A nanobody on a SUI1 domain: reading an interface one substitution at a time

A phenylalanine in a helix near the start of the target's chain is the landmark of this site: the binder's third loop (CDR3) lies against it. The target is a SUI1 domain-containing protein from a Thermoplasmata archaeon, and the binder is a nanobody. Around that phenylalanine the surface is mostly greasy, with acidic and basic side chains at its edges. Structures and binding effects alike are computed, the latter from how a structure prediction model scores the interface; nothing was measured, and whether any design really binds is unknown.

Target sequence: MSPDEFDEILSALDRETARIRVRAEPRRYNKPATVISGFPPGVDLAETTRALKNRLATGGSVVDGEVYLQGDHRARIREELARLGFDPETIEISDAALPKRGRRG
Starting nanobody: QVQLVESGGGLVQAGDSLRLSCAASGLTDDIPAMGWFRQAPGREREFVASIAWVGRTGYGTDSVKGRFAISRDNAKNTMYLQMNSLKPEDTAVYYCAAARYEDGKYTLGYWGQGTQVTVSS

Backbone model:
């Protein structure tokens, strides 16, 4: 199998213009959650969440069409979504600081 | 060891339908994407359709997209190609292929042996 045939499979996948968005939200005791939104119709979010939880060794759930994961996984989430077949170039990750970096006690 | 086994090919008349299946076994990880390729005698192998684990689909040409539908059952690790309104030019050996994701890259690591589809005019 040549690399060009590999590119045919990926490049032919539906070029969804919707953007998957990833952000971190503060939770109890400055323990963040990672929230993933903007999934196109037809994505099985329950299966997606289960796969991500296994890969990232964390808890999580689906709420109102969004995937919630315990912890701040923004550093790894692009690669893990790509592993499930999402186009990594269409994923938008917020770099907004969480309170622990901006907090001075 | 990942193995891909195609089934569902055969001889049919123009206008008929066929459903191809590709069962994957020996998996240790989810397969990020699978696809169908076909090769007619004397021609280069061409891409037909693909599907990601998450359900995104792709098709090689508009003619295929309007007549063929790819689907996937992750619980059974099986991919399907529903082929409707078959034409003699769809005659080919159809191959199942599966991608894997390693070291930040996708590769096509696995191929089935192929199943023959013959469409009589």

Residues are numbered sequentially along each chain, not by an antibody scheme. The landmark is the target's F6. In the starting design, the binder's Y106 and L108 pack on it, Y101 sits on the target's E79, A82 and R83, and CDR2 runs along the target's L13, E47, T48, L84 and F86. From the framework, F37 and F47 cover the target's helix around I9, while R45 forms a salt bridge with its E5. Each candidate below modifies the parent, meaning the best design so far.

Problem: V54 in CDR2 packs on the target's L84 and F86. Relative to the parent, would V54T be expected to raise or lower binding?
Solution: Neither; predicted binding stays about the same, and the parent is kept. T54 packs on the target's G85 and F86 instead. Threonine is close to valine in size, which probably explains the small effect.

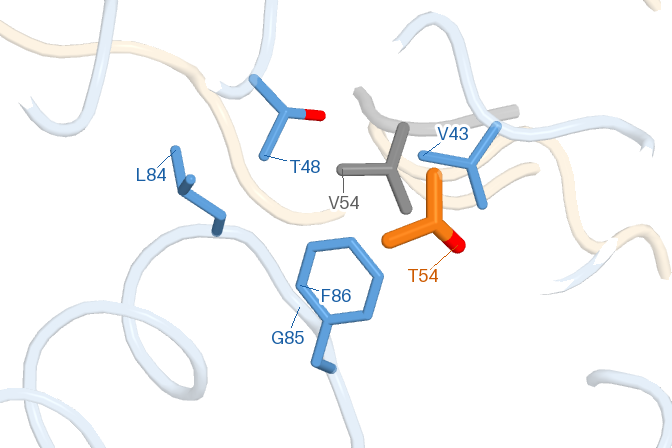
V54T in close-up, with the old side chain gray, the new one orange and target residues V43, T48, L84, G85 and F86 blue. Throughout, dashed lines are the polar contacts of just the one model drawn; the text counts only contacts that most of the models share.

Problem: D30 in CDR1 only grazes the target's A51 and L84. Can the D30Y candidate out-bind the parent?
Solution: No, it is predicted to tie, so the parent stays. Y30 now packs on the target's L84, but the binder's A52 loses its contact with the target's L13. One modest contact gained for another lost may be why nothing moves.

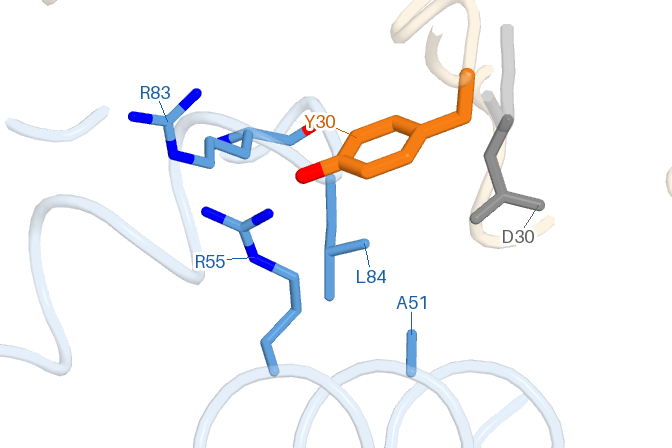
D30Y in close-up, with target residues A51, R55, R83 and L84.

Problem: In CDR3, Y106 packs on the target's F6, L10 and A82 and hydrogen-bonds to the backbone of A82, while L108 packs on the target's M1 and F6. Should Y106W + L108F be considered a downgrade from the parent?
Solution: Yes, a large one by prediction, and the parent stays. The model finds no pose it trusts, so the new contacts can't be read. Both substitutions add bulk, perhaps more than this part of the interface accommodates, but the pair doesn't show which one matters.

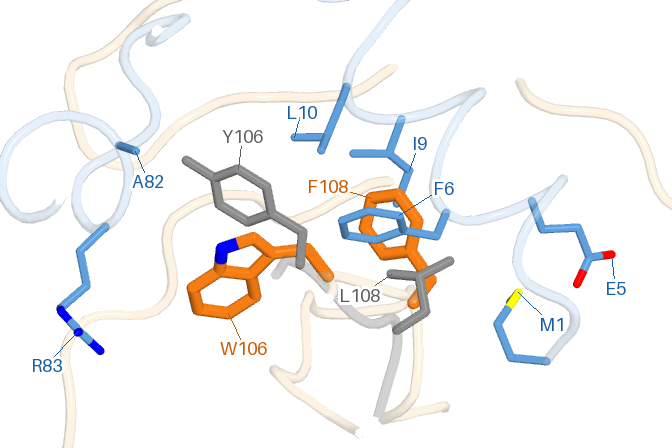
Y106W + L108F laid onto the earlier design's pose, with target residues M1, E5, F6, I9, L10, A82 and R83.

Problem: In CDR2, S50 packs on the target's I9 and hydrogen-bonds to its backbone, and W53 packs on the target's E47, T48, A51 and L84. True or false: S50F + W53F strengthens binding.
Solution: False; predicted binding is essentially unchanged, and the parent stays. F50 gives up the hydrogen bond and packs on the target's L10 and L13, while F53 keeps only E47 and L84. Apolar contact gained at 50 may offset what is lost, though the two effects can't be separated.

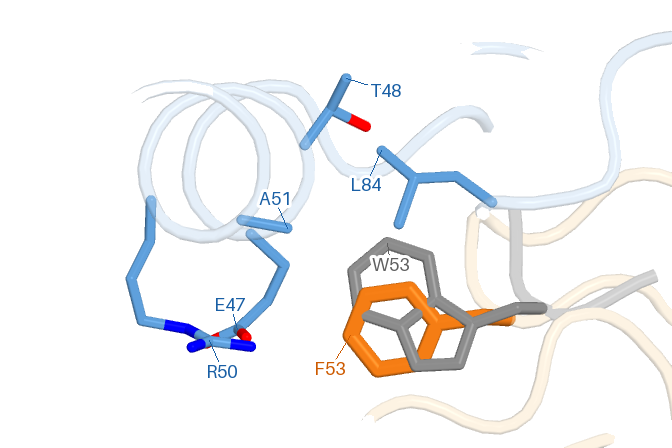
W53F in close-up, with target residues E47, T48, R50, A51 and L84.

Problem: The same W53, with its four target neighbors, is now paired with Y106, which touches the target's F6, L10 and A82. Would W53L + Y106F be expected to raise or lower binding?
Solution: Raise it, most likely; this candidate is predicted to be better and becomes the parent. L53 packs only on the target's E47, and F106 on L10 and R83. Elsewhere, the binder's D30 gains a salt bridge with the target's R50, and V54 gains a backbone hydrogen bond with D44. The listed contacts don't clearly explain the gain, nor say which substitution earns it.

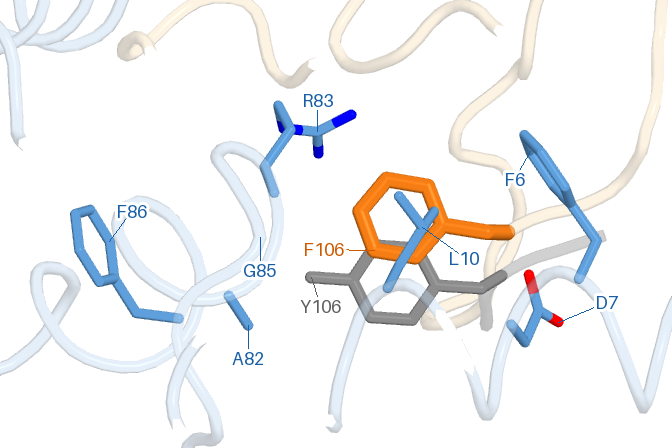
Y106F in close-up, with target residues F6, D7, L10, A82, R83, G85 and F86.

Problem: A33 in CDR1 only brushes the target's L10, and K105 in CDR3 has no steady target contact. Can A33V + K105R out-bind the new parent?
Solution: No, it is predicted to fall short, and the parent stays. V33 packs on the target's I9, L13 and G85, while R105 still touches nothing steadily. The D30 salt bridge with the target's R50 disappears, which may contribute: an attraction between opposite charges is lost.

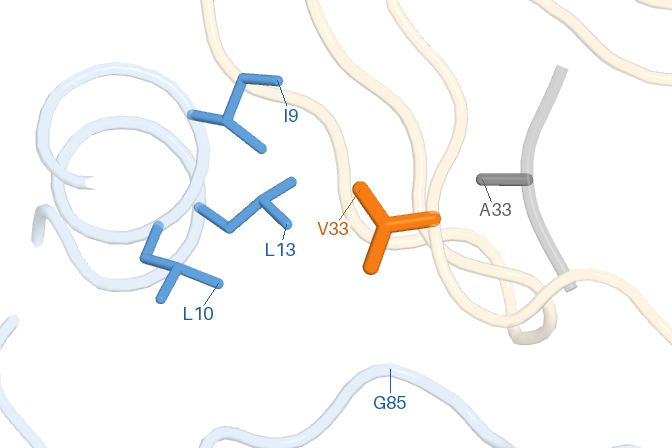
A33V in close-up, with target residues I9, L10, L13 and G85.

Problem: Take position 33 alone, where alanine barely meets the target's L10. Should A33I be considered a downgrade from the parent?
Solution: Yes, a downgrade by prediction, so alanine stays in the parent. I33 packs on the target's L13 and G85, and the binder's D29 even gains a salt bridge with R83. The contacts alone would suggest improvement; a likely reading is that the larger side chain is a poor fit here.

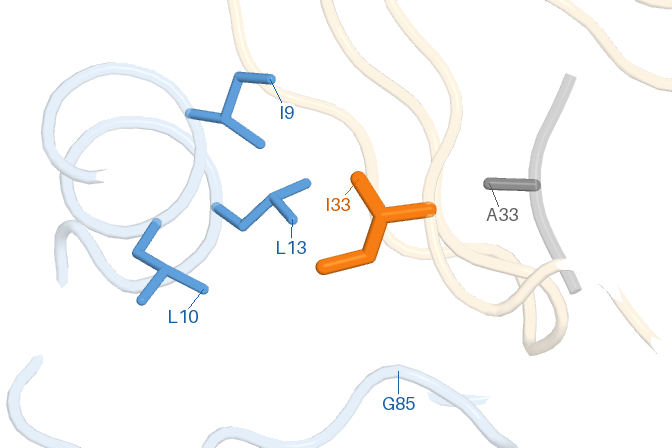
A33I in close-up, with target residues I9, L10, L13 and G85.

Problem: In CDR2, A52 has no steady target contact and T57 only skims the target's L13. True or false: A52N + T57S strengthens binding.
Solution: True; binding is predicted to improve, and this candidate becomes the parent. N52 packs on the target's L84 and G85 and hydrogen-bonds to the backbone of G85, while S57 still only skims the surface. Asparagine's polar side chain suits exposed backbone, so it is the likelier contributor, but the pair doesn't prove it.

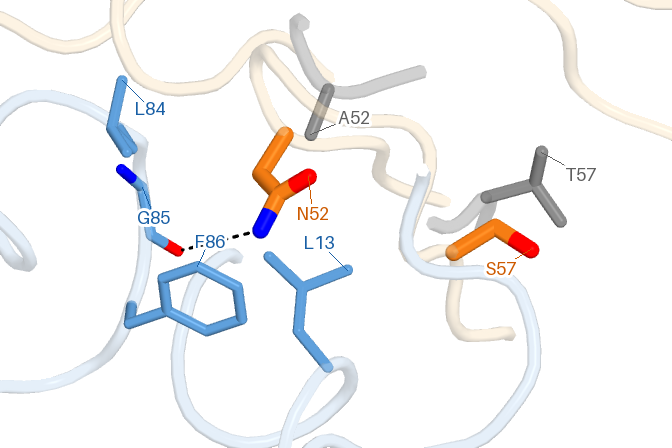
A52N + T57S in close-up, with target residues L13, L84, G85 and F86.

Problem: F106 now packs on the target's F6, L10, A82, G85 and P88. Would F106Y, which restores the original tyrosine, be expected to raise or lower binding?
Solution: Lower it, most likely, and by a lot; the parent keeps phenylalanine. Y106 regains a hydrogen bond to the backbone of the target's A82 but packs only on L10. The surroundings are largely apolar, so the added hydroxyl probably costs more than its hydrogen bond returns.

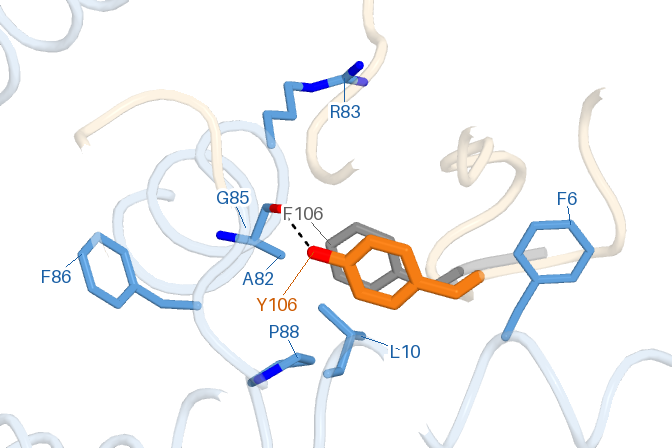
F106Y in close-up, with target residues F6, L10, A82, R83, G85, F86 and P88.

Problem: F106 has those same five target neighbors, and L108 packs on the target's F6. Can F106W + L108N out-bind the parent?
Solution: No, it is predicted to fall short, and the parent stays. W106 still packs on the target's F6, L10 and G85 but loses A82 and P88, while N108 merely touches M1. Polar asparagine is a weak substitute for leucine beside a phenylalanine, though the tryptophan may share the blame.

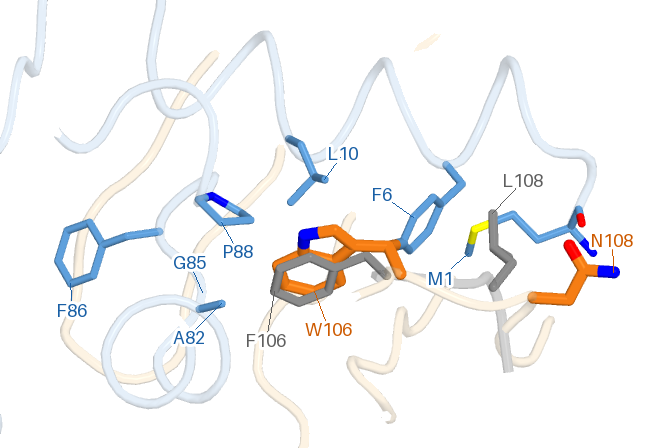
F106W + L108N in close-up, with target residues M1, F6, L10, A82, G85, F86 and P88.

Problem: Y59 in CDR2 grazes the target's A12, and L108 packs on its F6. Should Y59F + L108M be considered a downgrade from the parent?
Solution: No, essentially a lateral move by prediction, and the parent stays. F59 makes a backbone hydrogen bond to the target's R15, while M108 only grazes M1 and P3. Both replacements stay largely apolar, which may be why the pair is tolerated.

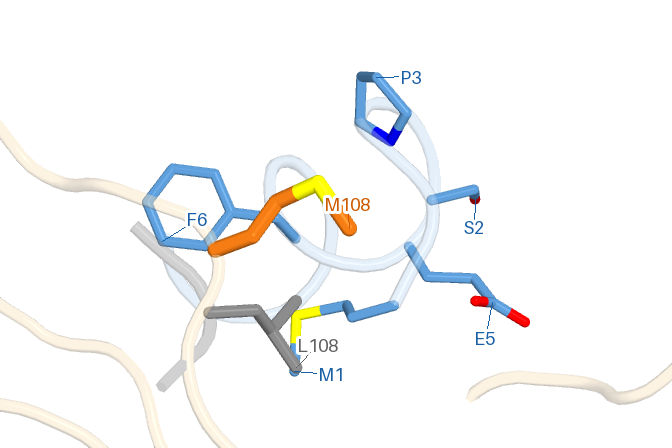
L108M in close-up, with target residues M1, S2, P3, E5 and F6.

Problem: R56 in CDR2 packs on the target's L13 and P40 and hydrogen-bonds to the backbone of L13 and P41. True or false: R56L strengthens binding.
Solution: True; binding is predicted to improve, and R56L joins the parent. L56 gives up the hydrogen bonds and packs on the target's L13, P40, V43 and F86. Those neighbors are all apolar, so leucine probably suits them better than a charged arginine.

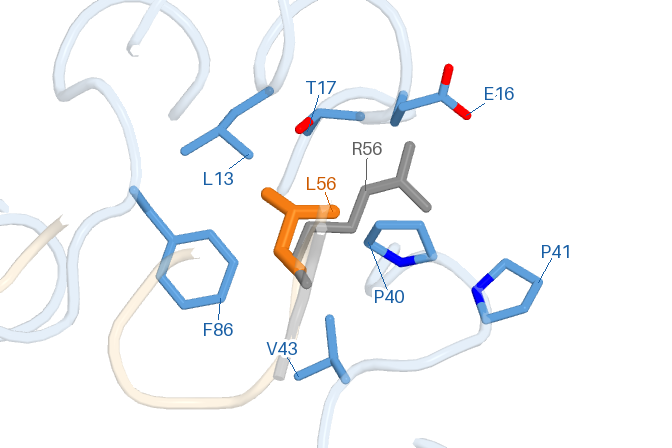
R56L in close-up, with target residues L13, E16, T17, P40, P41, V43 and F86.

Problem: G55 in CDR2 just meets the target's G42, and A98 in CDR3 just meets its M1. Would G55Y + A98L be expected to raise or lower binding?
Solution: Lower it, most likely, and by a wide margin; the parent stays. Y55 packs on the target's V43 and F86, but L98 has no steady contact and the whole binder shifts. The binder's S50 loses its hydrogen bond to the backbone of I9, and N52 its packing on L84. Added bulk may force the shift, from either position.

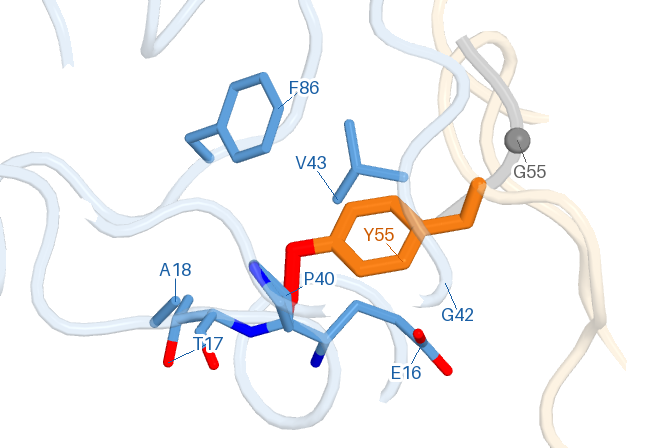
G55Y in close-up, with target residues E16, T17, A18, P40, G42, V43 and F86.

Problem: G35 in CDR1 lightly touches the target's I9, and Y101 in CDR3 packs on its E79, A82 and R83. Can G35R + Y101R out-bind the parent?
Solution: No, it falls far short by prediction, and the parent stays. R35 gains a salt bridge with the target's D14, but R101 keeps only A82. The pose shifts, costing F37 its contacts with the target's E5 and I9, and R45 its salt bridge with E5. Placing a positive charge near the target's R83 may contribute, but the pair can't settle it.

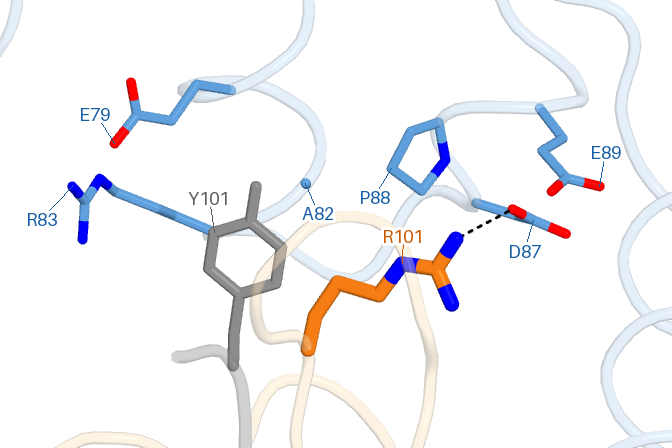
Y101R in close-up, with target residues E79, A82, R83, D87, P88 and E89.

Problem: D29 and I31, both in CDR1, have no steady contact with the target. Should D29F + I31F be considered a downgrade from the parent?
Solution: No, a lateral move by prediction, and the parent stays. Neither new phenylalanine reaches the target steadily either, which fits the lack of effect.

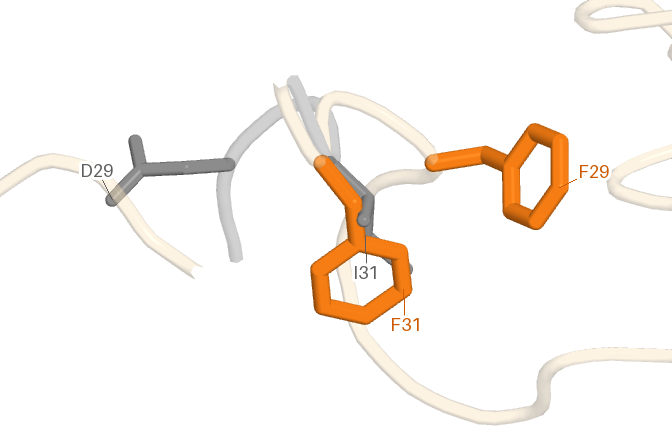
D29F + I31F with the old binder laid onto the new pose, where no target residue is close enough to be drawn.

Problem: V54 now packs on the target's V43, E47, T48, L84 and F86 and shares a backbone hydrogen bond with D44, while L108 packs on M1 and S2. True or false: V54N + L108S strengthens binding.
Solution: False; binding is predicted to get much weaker, and the parent stays. N54 keeps the D44 bond and adds one to the target's T48, but packs only on T48 and F86, while S108 just touches M1. Two apolar side chains become polar ones, a probable cost here, though the share of each is unknown.

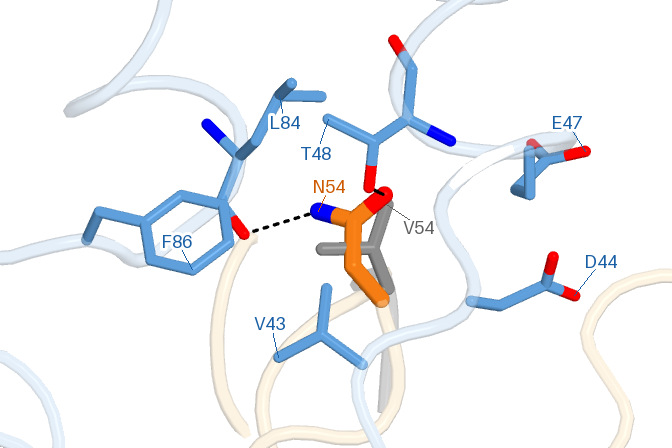
V54N in close-up, with target residues V43, D44, E47, T48, L84 and F86.

The overall best is therefore the parent carrying A52N + W53L + R56L + T57S + Y106F, predicted to be far better than the starting design.

Final nanobody: QVQLVESGGGLVQAGDSLRLSCAASGLTDDIPAMGWFRQAPGREREFVASINLVGLSGYGTDSVKGRFAISRDNAKNTMYLQMNSLKPEDTAVYYCAAARYEDGKFTLGYWGQGTQVTVSS

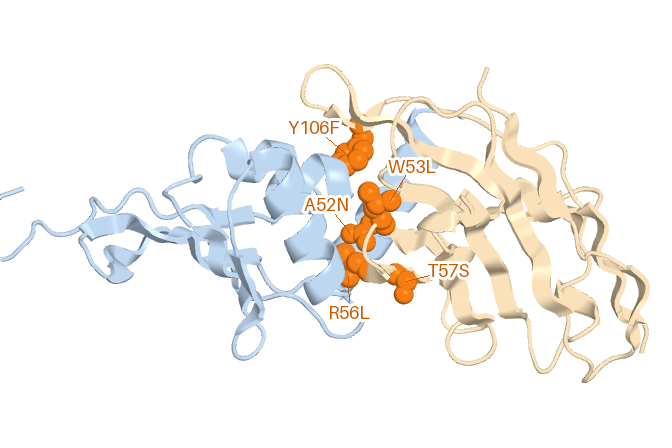
The whole final complex, with the target pale blue, the binder pale orange and the side chains that differ from the start shown as orange spheres.

What does this target want from a binder? The predictions favor an apolar aromatic side chain at 106, against the target's F6, L10, A82, G85 and P88. Phenylalanine is the clear choice over tyrosine in the improved design; tryptophan appears only in losing pairs, so its own effect is uncertain.

CDR2 carries much of the rest. Leucine at 56 suits the greasy patch of L13, P40, V43 and F86, as the single substitution shows. Asparagine at 52 probably helps by bonding to the backbone of L84 and G85, and leucine at 53 belongs to a winning pair, so its own share is open. Position 54 seems to want a compact side chain with some apolar character: threonine was tolerated in the starting design, while asparagine appears only in a losing pair.

Leucine at 108 looks sound and methionine tolerable; phenylalanine, asparagine and serine all came in losing pairs. Y101 against E79, A82 and R83, the F37 and F47 cover around I9, and the R45 salt bridge with E5 are worth keeping, though the framework positions were never varied.

The predictions advise against enlarging A33, even when that adds contacts, and urge caution about bulk at G35 and G55, seen only in pairs. The tip of CDR1, at 29 to 31, tolerates change but offers little. The broader lesson is that more contacts don't guarantee a better predicted binder; the fit and character of the side chain matter too.